# Reading an antibody interface on an Hpt domain

The target is an Hpt domain-containing protein from Alphaproteobacteria; Hpt domains are helical modules that pass phosphoryl groups along signalling pathways. Its site here is a mostly helical surface, rich in glutamates and dotted with hydrophobic side chains, together with the adjoining N-terminal loop.

Target sequence: MNSIRDTFFEECEELLESLVEGLSAMETNAEDMDVVNAVFRAVHSIKGGAGAFGLDRLVNFAHTFETVMDKVRSHELAVDEKLMKLFHRSGDQLSDLVEAERDGRDVNDEVALML

The binder is an antibody Fv, and its starting sequences are: VH: DVQLQESGPSLVKPSQTLSLTCSVTGDSIALGSWSWIRKFPGNRLEYMGYVGFDGYAYYNPSLKSRISITRDTSKNQYYLDLNSVTTEDTATYYCANLLGYYWGQGTLVTVSA VL: DIVLTQSPATLSVTPGNSVSLSCRASQSISNKLHWYQQKSHESPRLLIKAASTLLSGIPSRFSGSGSGTDFTLSINSVETEDFGMYFCQQSRSNPRTFGGGTKLEIK

Structure prediction before any mutation:
Amino acid sequence: MNSIRDTFFEECEELLESLVEGLSAMETNAEDMDVVNAVFRAVHSIKGGAGAFGLDRLVNFAHTFETVMDKVRSHELAVDEKLMKLFHRSGDQLSDLVEAERDGRDVNDEVALML
Amino acid sequence: DVQLQESGPSLVKPSQTLSLTCSVTGDSIALGSWSWIRKFPGNRLEYMGYVGFDGYAYYNPSLKSRISITRDTSKNQYYLDLNSVTTEDTATYYCANLLGYYWGQGTLVTVSA
Amino acid sequence: DIVLTQSPATLSVTPGNSVSLSCRASQSISNKLHWYQQKSHESPRLLIKAASTLLSGIPSRFSGSGSGTDFTLSINSVETEDFGMYFCQQSRSNPRTFGGGTKLEIK
Repeated sequence: MNSIRDTFFEECEELLESLVEGLSAMETNAEDMDVVNAVFRAVHSIKGGAGAFGLDRLVNFAHTFETVMDKVRSHELAVDEKLMKLFHRSGDQLSDLVEAERDGRDVNDEVALML
Repeated sequence: DVQLQESGPSLVKPSQTLSLTCSVTGDSIALGSWSWIRKFPGNRLEYMGYVGFDGYAYYNPSLKSRISITRDTSKNQYYLDLNSVTTEDTATYYCANLLGYYWGQGTLVTVSA
Repeated sequence: DIVLTQSPATLSVTPGNSVSLSCRASQSISNKLHWYQQKSHESPRLLIKAASTLLSGIPSRFSGSGSGTDFTLSINSVETEDFGMYFCQQSRSNPRTFGGGTKLEIK
């Protein structure tokens, strides 16, 4: 229950909850850089921990998501309804990948290709 | 098992920097997030901040720019620096992982002239 | 900052009786409320995570309930080893914050 690996996945679950809340806030507050930065930090933190545990699938997806978020943060990409739907799907995929890595099973990569 | 141990001075003079080390054994600190928490006389606890997986730190605004939390994964240690201390900073300082499962034993730091 | 108000400040109880400790948040924190016990000269010990999840190794006489702003730690049939300080702590917003504590003491 309290192994460092279990603790990592528990931290990821908290970061994923923060991500979901941040994405919901972005739907109405996309110009608020504090909101955008909070979403970016959640994804970045999951990537960092996944890298420390050698979870390559999770690292690769989180990196792709982070790169798109960074373009929003730098004003290279405007946030619209289509992008927000993609971000919500990407959040769901990130959650699925975290669970799959915890449980040792396969996941569908279609969302990674959309990004 | 993961074990945490605080080390550093027990007495610091006003205006100096309080510097503490948390040594972690039993697993790598790169695999988690790590906190500093202090307990003042009178049993009030304050969450000072933490350093995350990527080495980025989050600080309690009440400490403003006086606080720094850093880590050295090669030594499996993380650190607290609190600048410009006053007697109000007298407390027992604890290191702990972010989720609260593992705690050090605490170290009393007295700030006195 | 989210303020957590614990009441009562001190609770005197005869072993064998049951008690409830209150923690109220200044704004909704969902279920992100955690309960710690701290005995004299010891480090805090996590008892309950996410309002109601009892940690492994914690006696089943401890339970937690609530969500939003009102949270309760219950101890059924208090034992002598239960006396000490109890703190709630929220993780919904940074900075993470603690309540002021409730001292559980022998009547």

Residues are numbered sequentially along each chain, with no antibody numbering scheme. Every structure and binding effect described here is a computed prediction, not a measurement. Each variant is made from, and compared with, the parent, meaning the leading design at that point.

## Heavy-chain CDR3

What happens with phenylalanine in place of heavy-chain Leu99? The mutation is expected to reduce affinity sharply, so the parent stays. Leucine rests against the target's Thr7, Glu10 and Glu11, whereas the variant has no reliably modelled binding position. The larger ring may be hard to accommodate among this parent's side chains, although no particular clash can be identified.

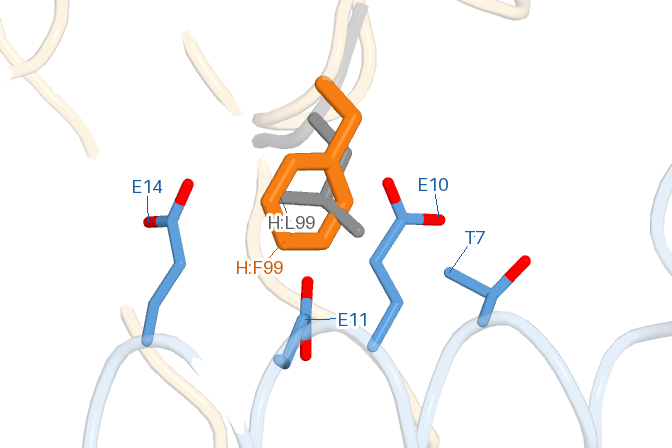
Phenylalanine in place of heavy-chain Leu99 near target Thr7, Glu10, Glu11 and Glu14, with the old side chain gray, the new one orange and target residues blue. Throughout, dashed lines are the polar contacts of just the one model drawn; the text counts only contacts that most of the models share.

How does glycine fare in place of heavy-chain Tyr101? A large loss of affinity is expected, and the variant is set aside. The tyrosine lies against target Asn2 and Glu10 and hydrogen-bonds to the latter. With glycine, the complex cannot be modelled with confidence. Removing the side chain gives up those contacts and may also loosen the loop.

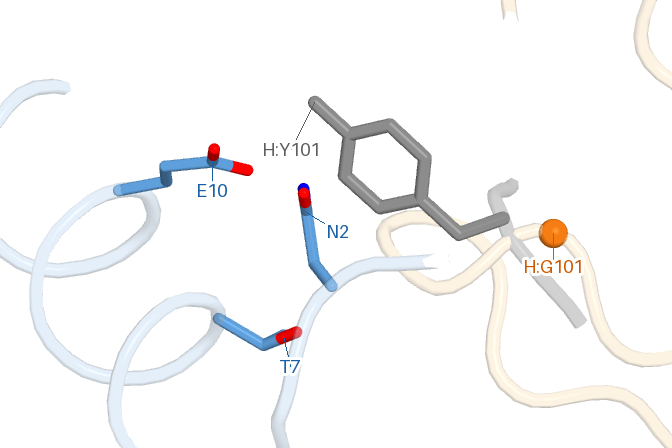
Glycine in place of heavy-chain Tyr101, with target Asn2, Thr7 and Glu10.

And alanine in place of heavy-chain Tyr101? This too is expected to reduce affinity greatly, leaving the parent unchanged. Again no dependable binding arrangement emerges. Alanine restrains the backbone more than glycine does, so flexibility is probably not the whole explanation. A methyl group may simply fill too little of the space beside target Asn2 and Glu10.

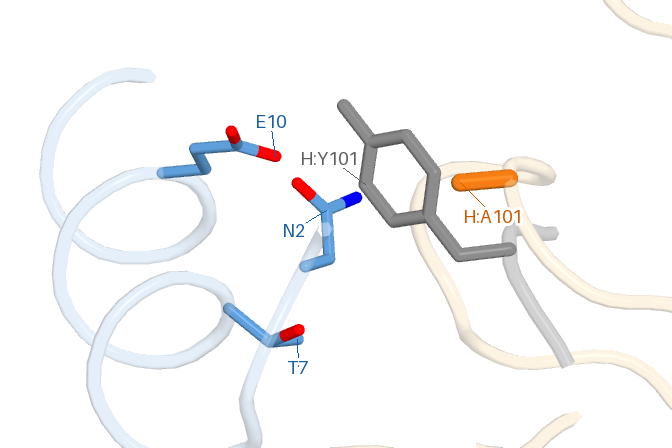
Alanine in place of heavy-chain Tyr101, with target Asn2, Thr7 and Glu10.

## Heavy-chain CDR2 and the neighbouring loops

What does leucine do in place of heavy-chain Phe53, in CDR2? It is expected to enhance affinity, and this variant becomes the parent. Phenylalanine contacts target Phe8, Glu11 and Gly49, while leucine meets Phe8, Ser45 and Gly49. A glycine leaves a shallow hollow on a helix surface, and the smaller, branched side chain may settle there more comfortably than a flat ring while remaining hydrophobic.

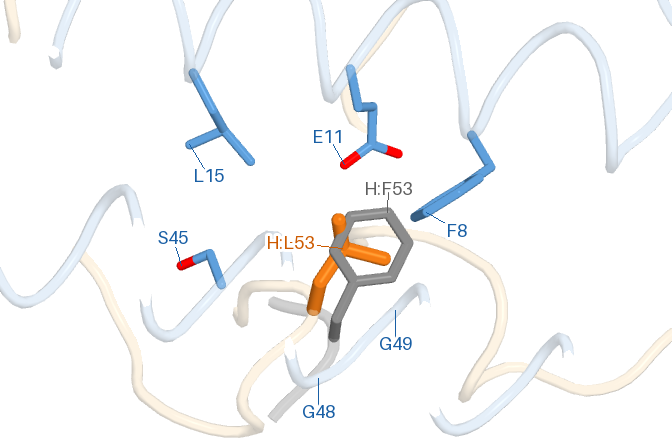
Leucine in place of heavy-chain Phe53, with target Phe8, Glu11, Leu15, Ser45, Gly48 and Gly49.

What follows from arginine in place of heavy-chain Gly32, in CDR1, together with lysine in place of heavy-chain Tyr101? The pair is expected to reduce affinity severely and is not kept. In the parent, Gly32 only grazes target Glu11, while Tyr101 lies against Asn2, Thr7 and Glu10 and hydrogen-bonds to Asn2 and Glu10. The variant cannot be placed reliably on the target. Positive charges might seem suited to nearby glutamates, but they also need room and suitable geometry. Either mutation, or both, could be responsible.

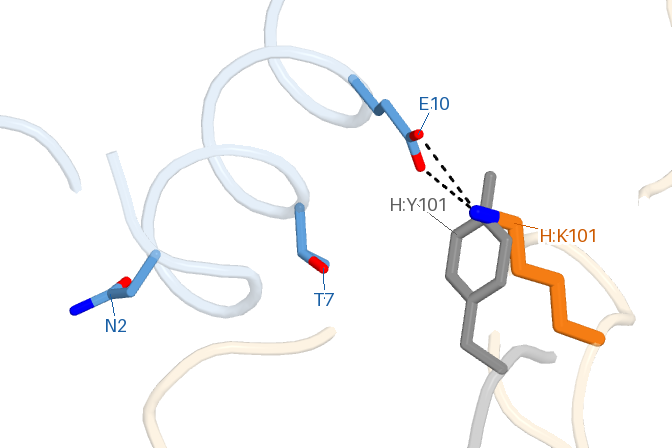
Lysine in place of heavy-chain Tyr101, with target Asn2, Thr7 and Glu10.

What about glutamate in place of heavy-chain Leu53? Affinity is expected to fall steeply, so leucine remains. Its contacts with target Phe8, Ser45 and Gly49 give way to an uncertain binding arrangement. A likely reason is that a carboxylate would have to shed water to enter a largely nonpolar spot, close to the like charge of target Glu11.

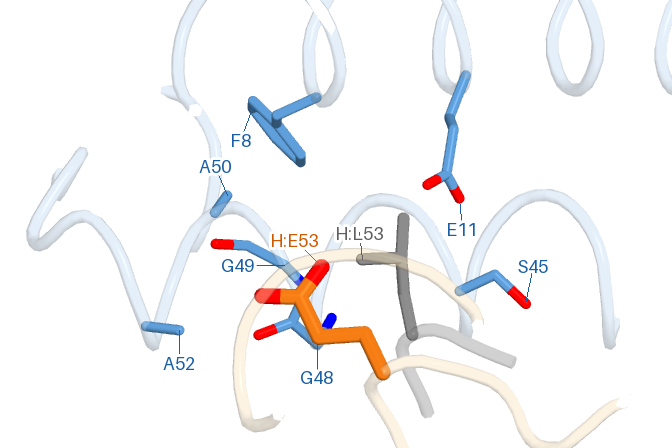
Glutamate in place of heavy-chain Leu53, laid onto the earlier design's pose, with target Phe8, Glu11, Ser45, Gly48, Gly49, Ala50 and Ala52.

## Around the target's N-terminus

What is the effect of asparagine in place of light-chain Ser56, in CDR2? Affinity is expected to stay about the same, and the parent is retained. Serine only brushes target Met1, and asparagine makes no lasting contact. Exchanging small polar residues at the rim apparently offers little to gain or lose.

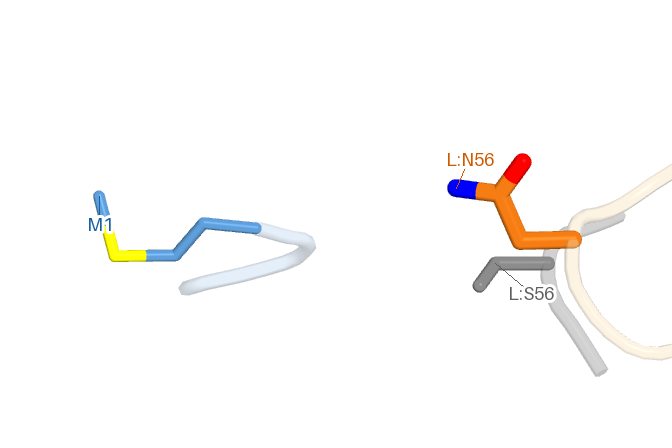
Asparagine in place of light-chain Ser56, with target Met1.

How does tryptophan do in place of heavy-chain Tyr102, in CDR3? The mutation is expected to enhance affinity and is carried forward. Tyrosine donates a hydrogen bond to the backbone of target Asn2. Tryptophan instead spreads across Asn2, Ser3, Ile4 and Thr7, where the terminal loop enters the helix. Covering this surface, including the hydrophobic Ile4, is plausibly worth more than the lost hydrogen bond.

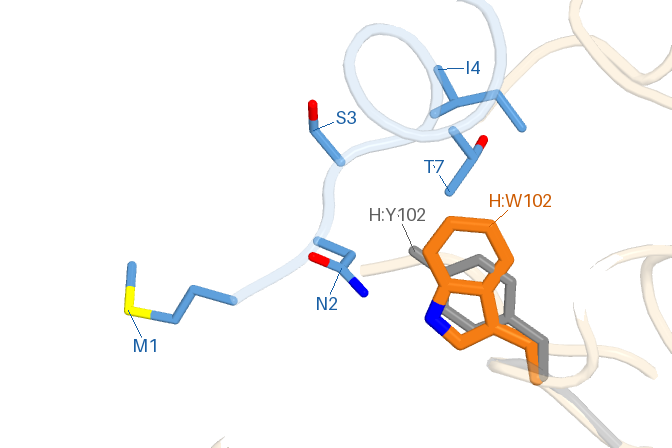
Tryptophan in place of heavy-chain Tyr102, with target Met1, Asn2, Ser3, Ile4 and Thr7.

What comes of lysine in place of heavy-chain Asp27 and tyrosine in place of heavy-chain Ser28, both in CDR1? Together they are expected to reduce affinity, so neither is adopted. Lysine keeps the aspartate's contact with target Ile4 and adds a hydrogen bond to Thr7. Tyrosine finds no stable partner, whereas serine lightly touches Ile4. Elsewhere, heavy-chain Trp34 loses contact with target Ile4, heavy-chain Leu53 with Glu11 (which it also reaches in this parent), and light-chain Lys49 its packing against Glu10. These losses may outweigh the new bond, but cannot be assigned to either mutation alone.

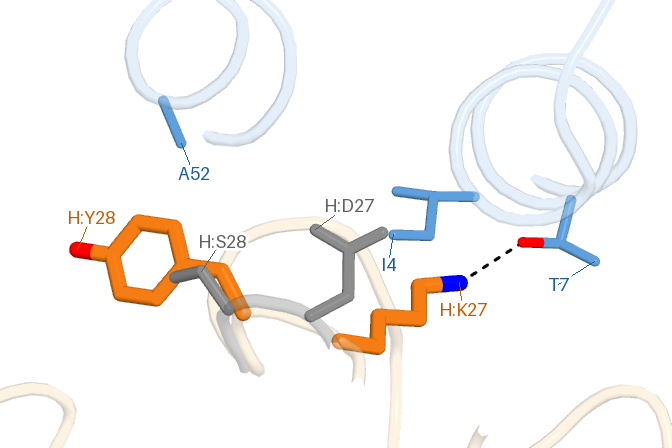
Lysine in place of heavy-chain Asp27 and tyrosine in place of heavy-chain Ser28, with target Ile4, Thr7 and Ala52.

## Across the helical face

What if the heavy chain takes phenylalanine in place of Leu53 and isoleucine in place of Leu99? Lower affinity is expected, and both leucines stay. The ring keeps contact with target Phe8, Glu11 and Gly49 but misses Ser45. Isoleucine, which branches closer to the backbone, retains Glu11 but loses Thr7 and Glu10. Heavy-chain Tyr56 and Leu98 gain packing against target Arg41 and Glu11 respectively, while heavy-chain Asp54 loses it against Ser45 and light-chain Lys49 against Glu10. The result agrees with the earlier preference for leucine at position 53, so isoleucine's own effect is unresolved.

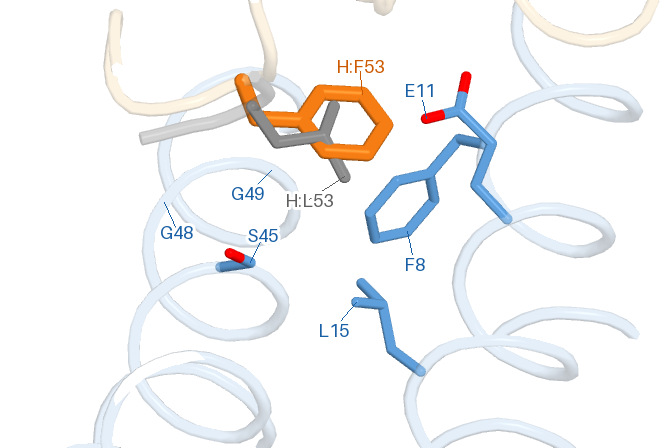
Phenylalanine in place of heavy-chain Leu53, with target Phe8, Glu11, Leu15, Ser45, Gly48 and Gly49.

What happens with tryptophan in place of light-chain Arg92, in CDR3? Little change in affinity is expected, and arginine is kept. Its salt bridge with target Glu21 is replaced by a glancing contact. That bridge may contribute little, as is common when water can readily solvate both charges.

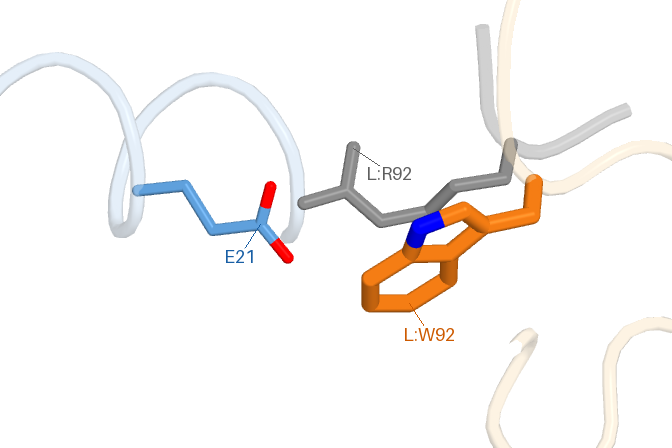
Tryptophan in place of light-chain Arg92, with target Glu21.

How does leucine fare in place of heavy-chain Asp54, in CDR2? It is expected to reduce affinity substantially, so the parent stands. Aspartate hydrogen-bonds to target His44 and sits against His44 and Ser45. Leucine touches His44 and Gly48 but cannot make the hydrogen bond. Packing is also lost between heavy-chain Leu53 and target Glu11, and between light-chain Lys49 and target Glu10. This spot seems to need a polar partner, which may help hold the loop in position.

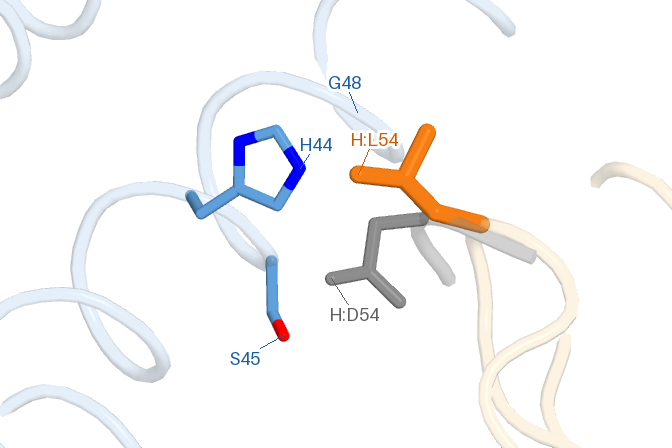
Leucine in place of heavy-chain Asp54, with target His44, Ser45 and Gly48.

What does proline do in place of heavy-chain Leu98, in CDR3? The mutation is expected to leave affinity roughly unchanged and is not taken up. Leucine's faint contact with target Glu11 disappears. So do the backbone hydrogen bond from heavy-chain Ser33 to Glu11, the packing of light-chain Lys49 against Glu10, and the salt bridge from light-chain Arg96 to Glu14. The contacts do not explain why these losses cost so little.

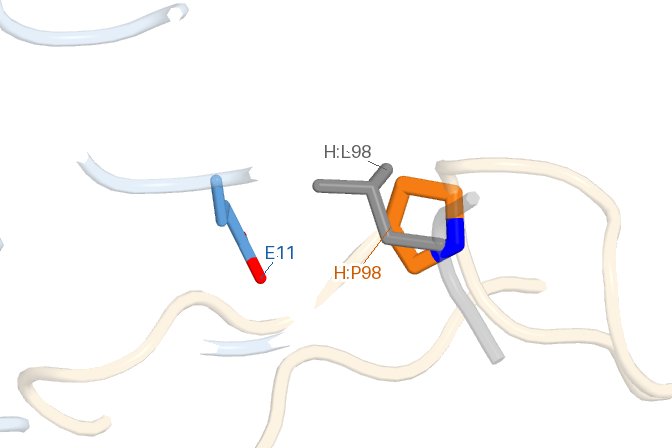
Proline in place of heavy-chain Leu98, with target Glu11.

## Heavy-chain CDR3 and light-chain CDR2

What results from phenylalanine in place of heavy-chain Leu99 combined with leucine in place of heavy-chain Tyr101? The combination is expected to enhance affinity and becomes the parent. Phenylalanine keeps the contacts with target Thr7, Glu10 and Glu11 and extends to Glu14. Leu101 only skims Asn2 and Thr7, giving up the tyrosine's packing and its hydrogen bond to Glu10. Heavy-chain Tyr56 and Leu98 gain packing against target Arg41 and Glu11 respectively, while heavy-chain Ser33 loses its backbone hydrogen bond to Glu11.

Phenylalanine alone at position 99 is predicted to be very damaging in the starting design, so context matters. Leucine at 101 may make room for the ring while keeping bulk that glycine and alanine lack. However, this parent also carries heavy-chain Leu53 and Trp102, and Leu101 is never tested alone, so neither new mutation can claim the gain.

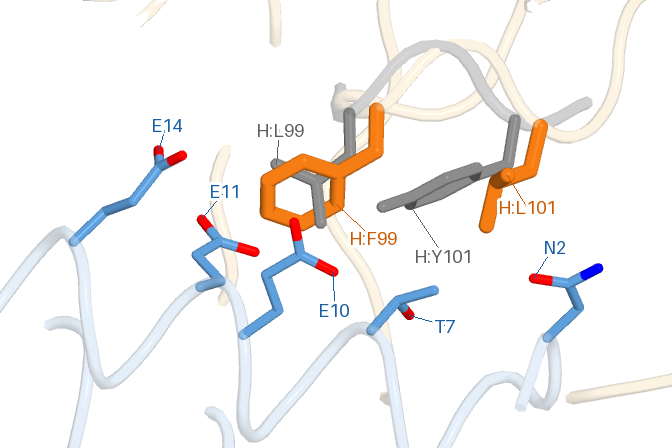
Phenylalanine in place of heavy-chain Leu99 and leucine in place of heavy-chain Tyr101, with target Asn2, Thr7, Glu10, Glu11 and Glu14.

What is the effect of glutamine in place of light-chain Leu55, in CDR2? No appreciable shift in affinity is expected, and the parent is kept. Both side chains make only marginal contact with target Asn2, which probably explains why polarity matters little here.

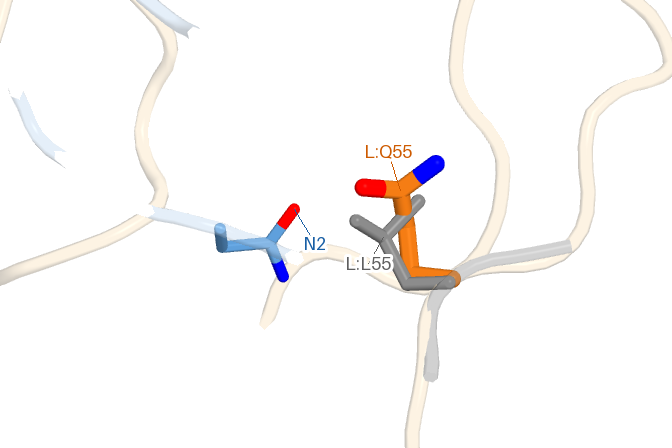
Glutamine in place of light-chain Leu55, with target Asn2.

## The whole interface

The best design carries heavy-chain Leu53, Phe99, Leu101 and Trp102, with the light chain unchanged. Its interface is modelled with confidence, and it is expected to bind far more strongly than the starting design.

Final sequences: VH: DVQLQESGPSLVKPSQTLSLTCSVTGDSIALGSWSWIRKFPGNRLEYMGYVGLDGYAYYNPSLKSRISITRDTSKNQYYLDLNSVTTEDTATYYCANLFGLWWGQGTLVTVSA VL: DIVLTQSPATLSVTPGNSVSLSCRASQSISNKLHWYQQKSHESPRLLIKAASTLLSGIPSRFSGSGSGTDFTLSINSVETEDFGMYFCQQSRSNPRTFGGGTKLEIK

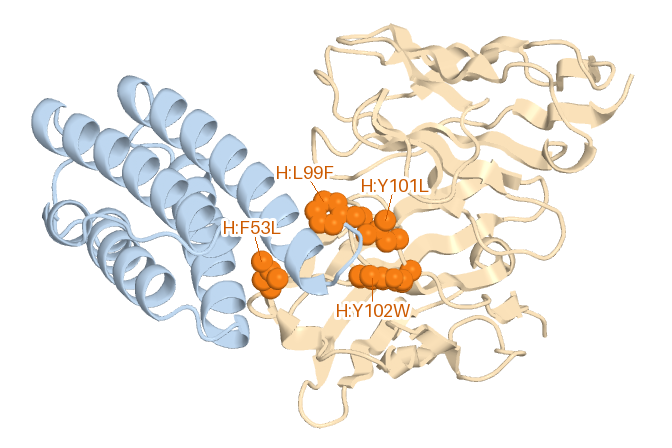
The whole final complex, with the target pale blue, the binder pale orange and the side chains that differ from the start as orange spheres.

The predictions favor a compact hydrophobic residue at heavy-chain 53, against target Phe8, Ser45 and Gly49, beside an aspartate at 54 that hydrogen-bonds to His44 and, in the final model, forms a salt bridge with Arg41. They favor a broad aromatic at heavy-chain 102, covering target Asn2 through Ile4 and Thr7. Heavy-chain Phe99, lying along target Thr7, Glu10, Glu11 and Glu14, is favored in the company of Leu101, so those positions are best chosen together.

Around these, heavy-chain Asp27, Leu31 and Trp34 surround target Ile4, and heavy-chain Ser33 hydrogen-bonds to Glu11. Light-chain Lys49, Arg96, Lys32 and Arg92 pair with target Glu10, Glu14, Glu17 and Glu21 respectively, although the bridges from the two arginines appear dispensable. On the heavy chain, the predictions argue against a negative charge at 53, a hydrophobic replacement at 54, a tiny residue at 101, and adding positive charges merely because the target is acidic.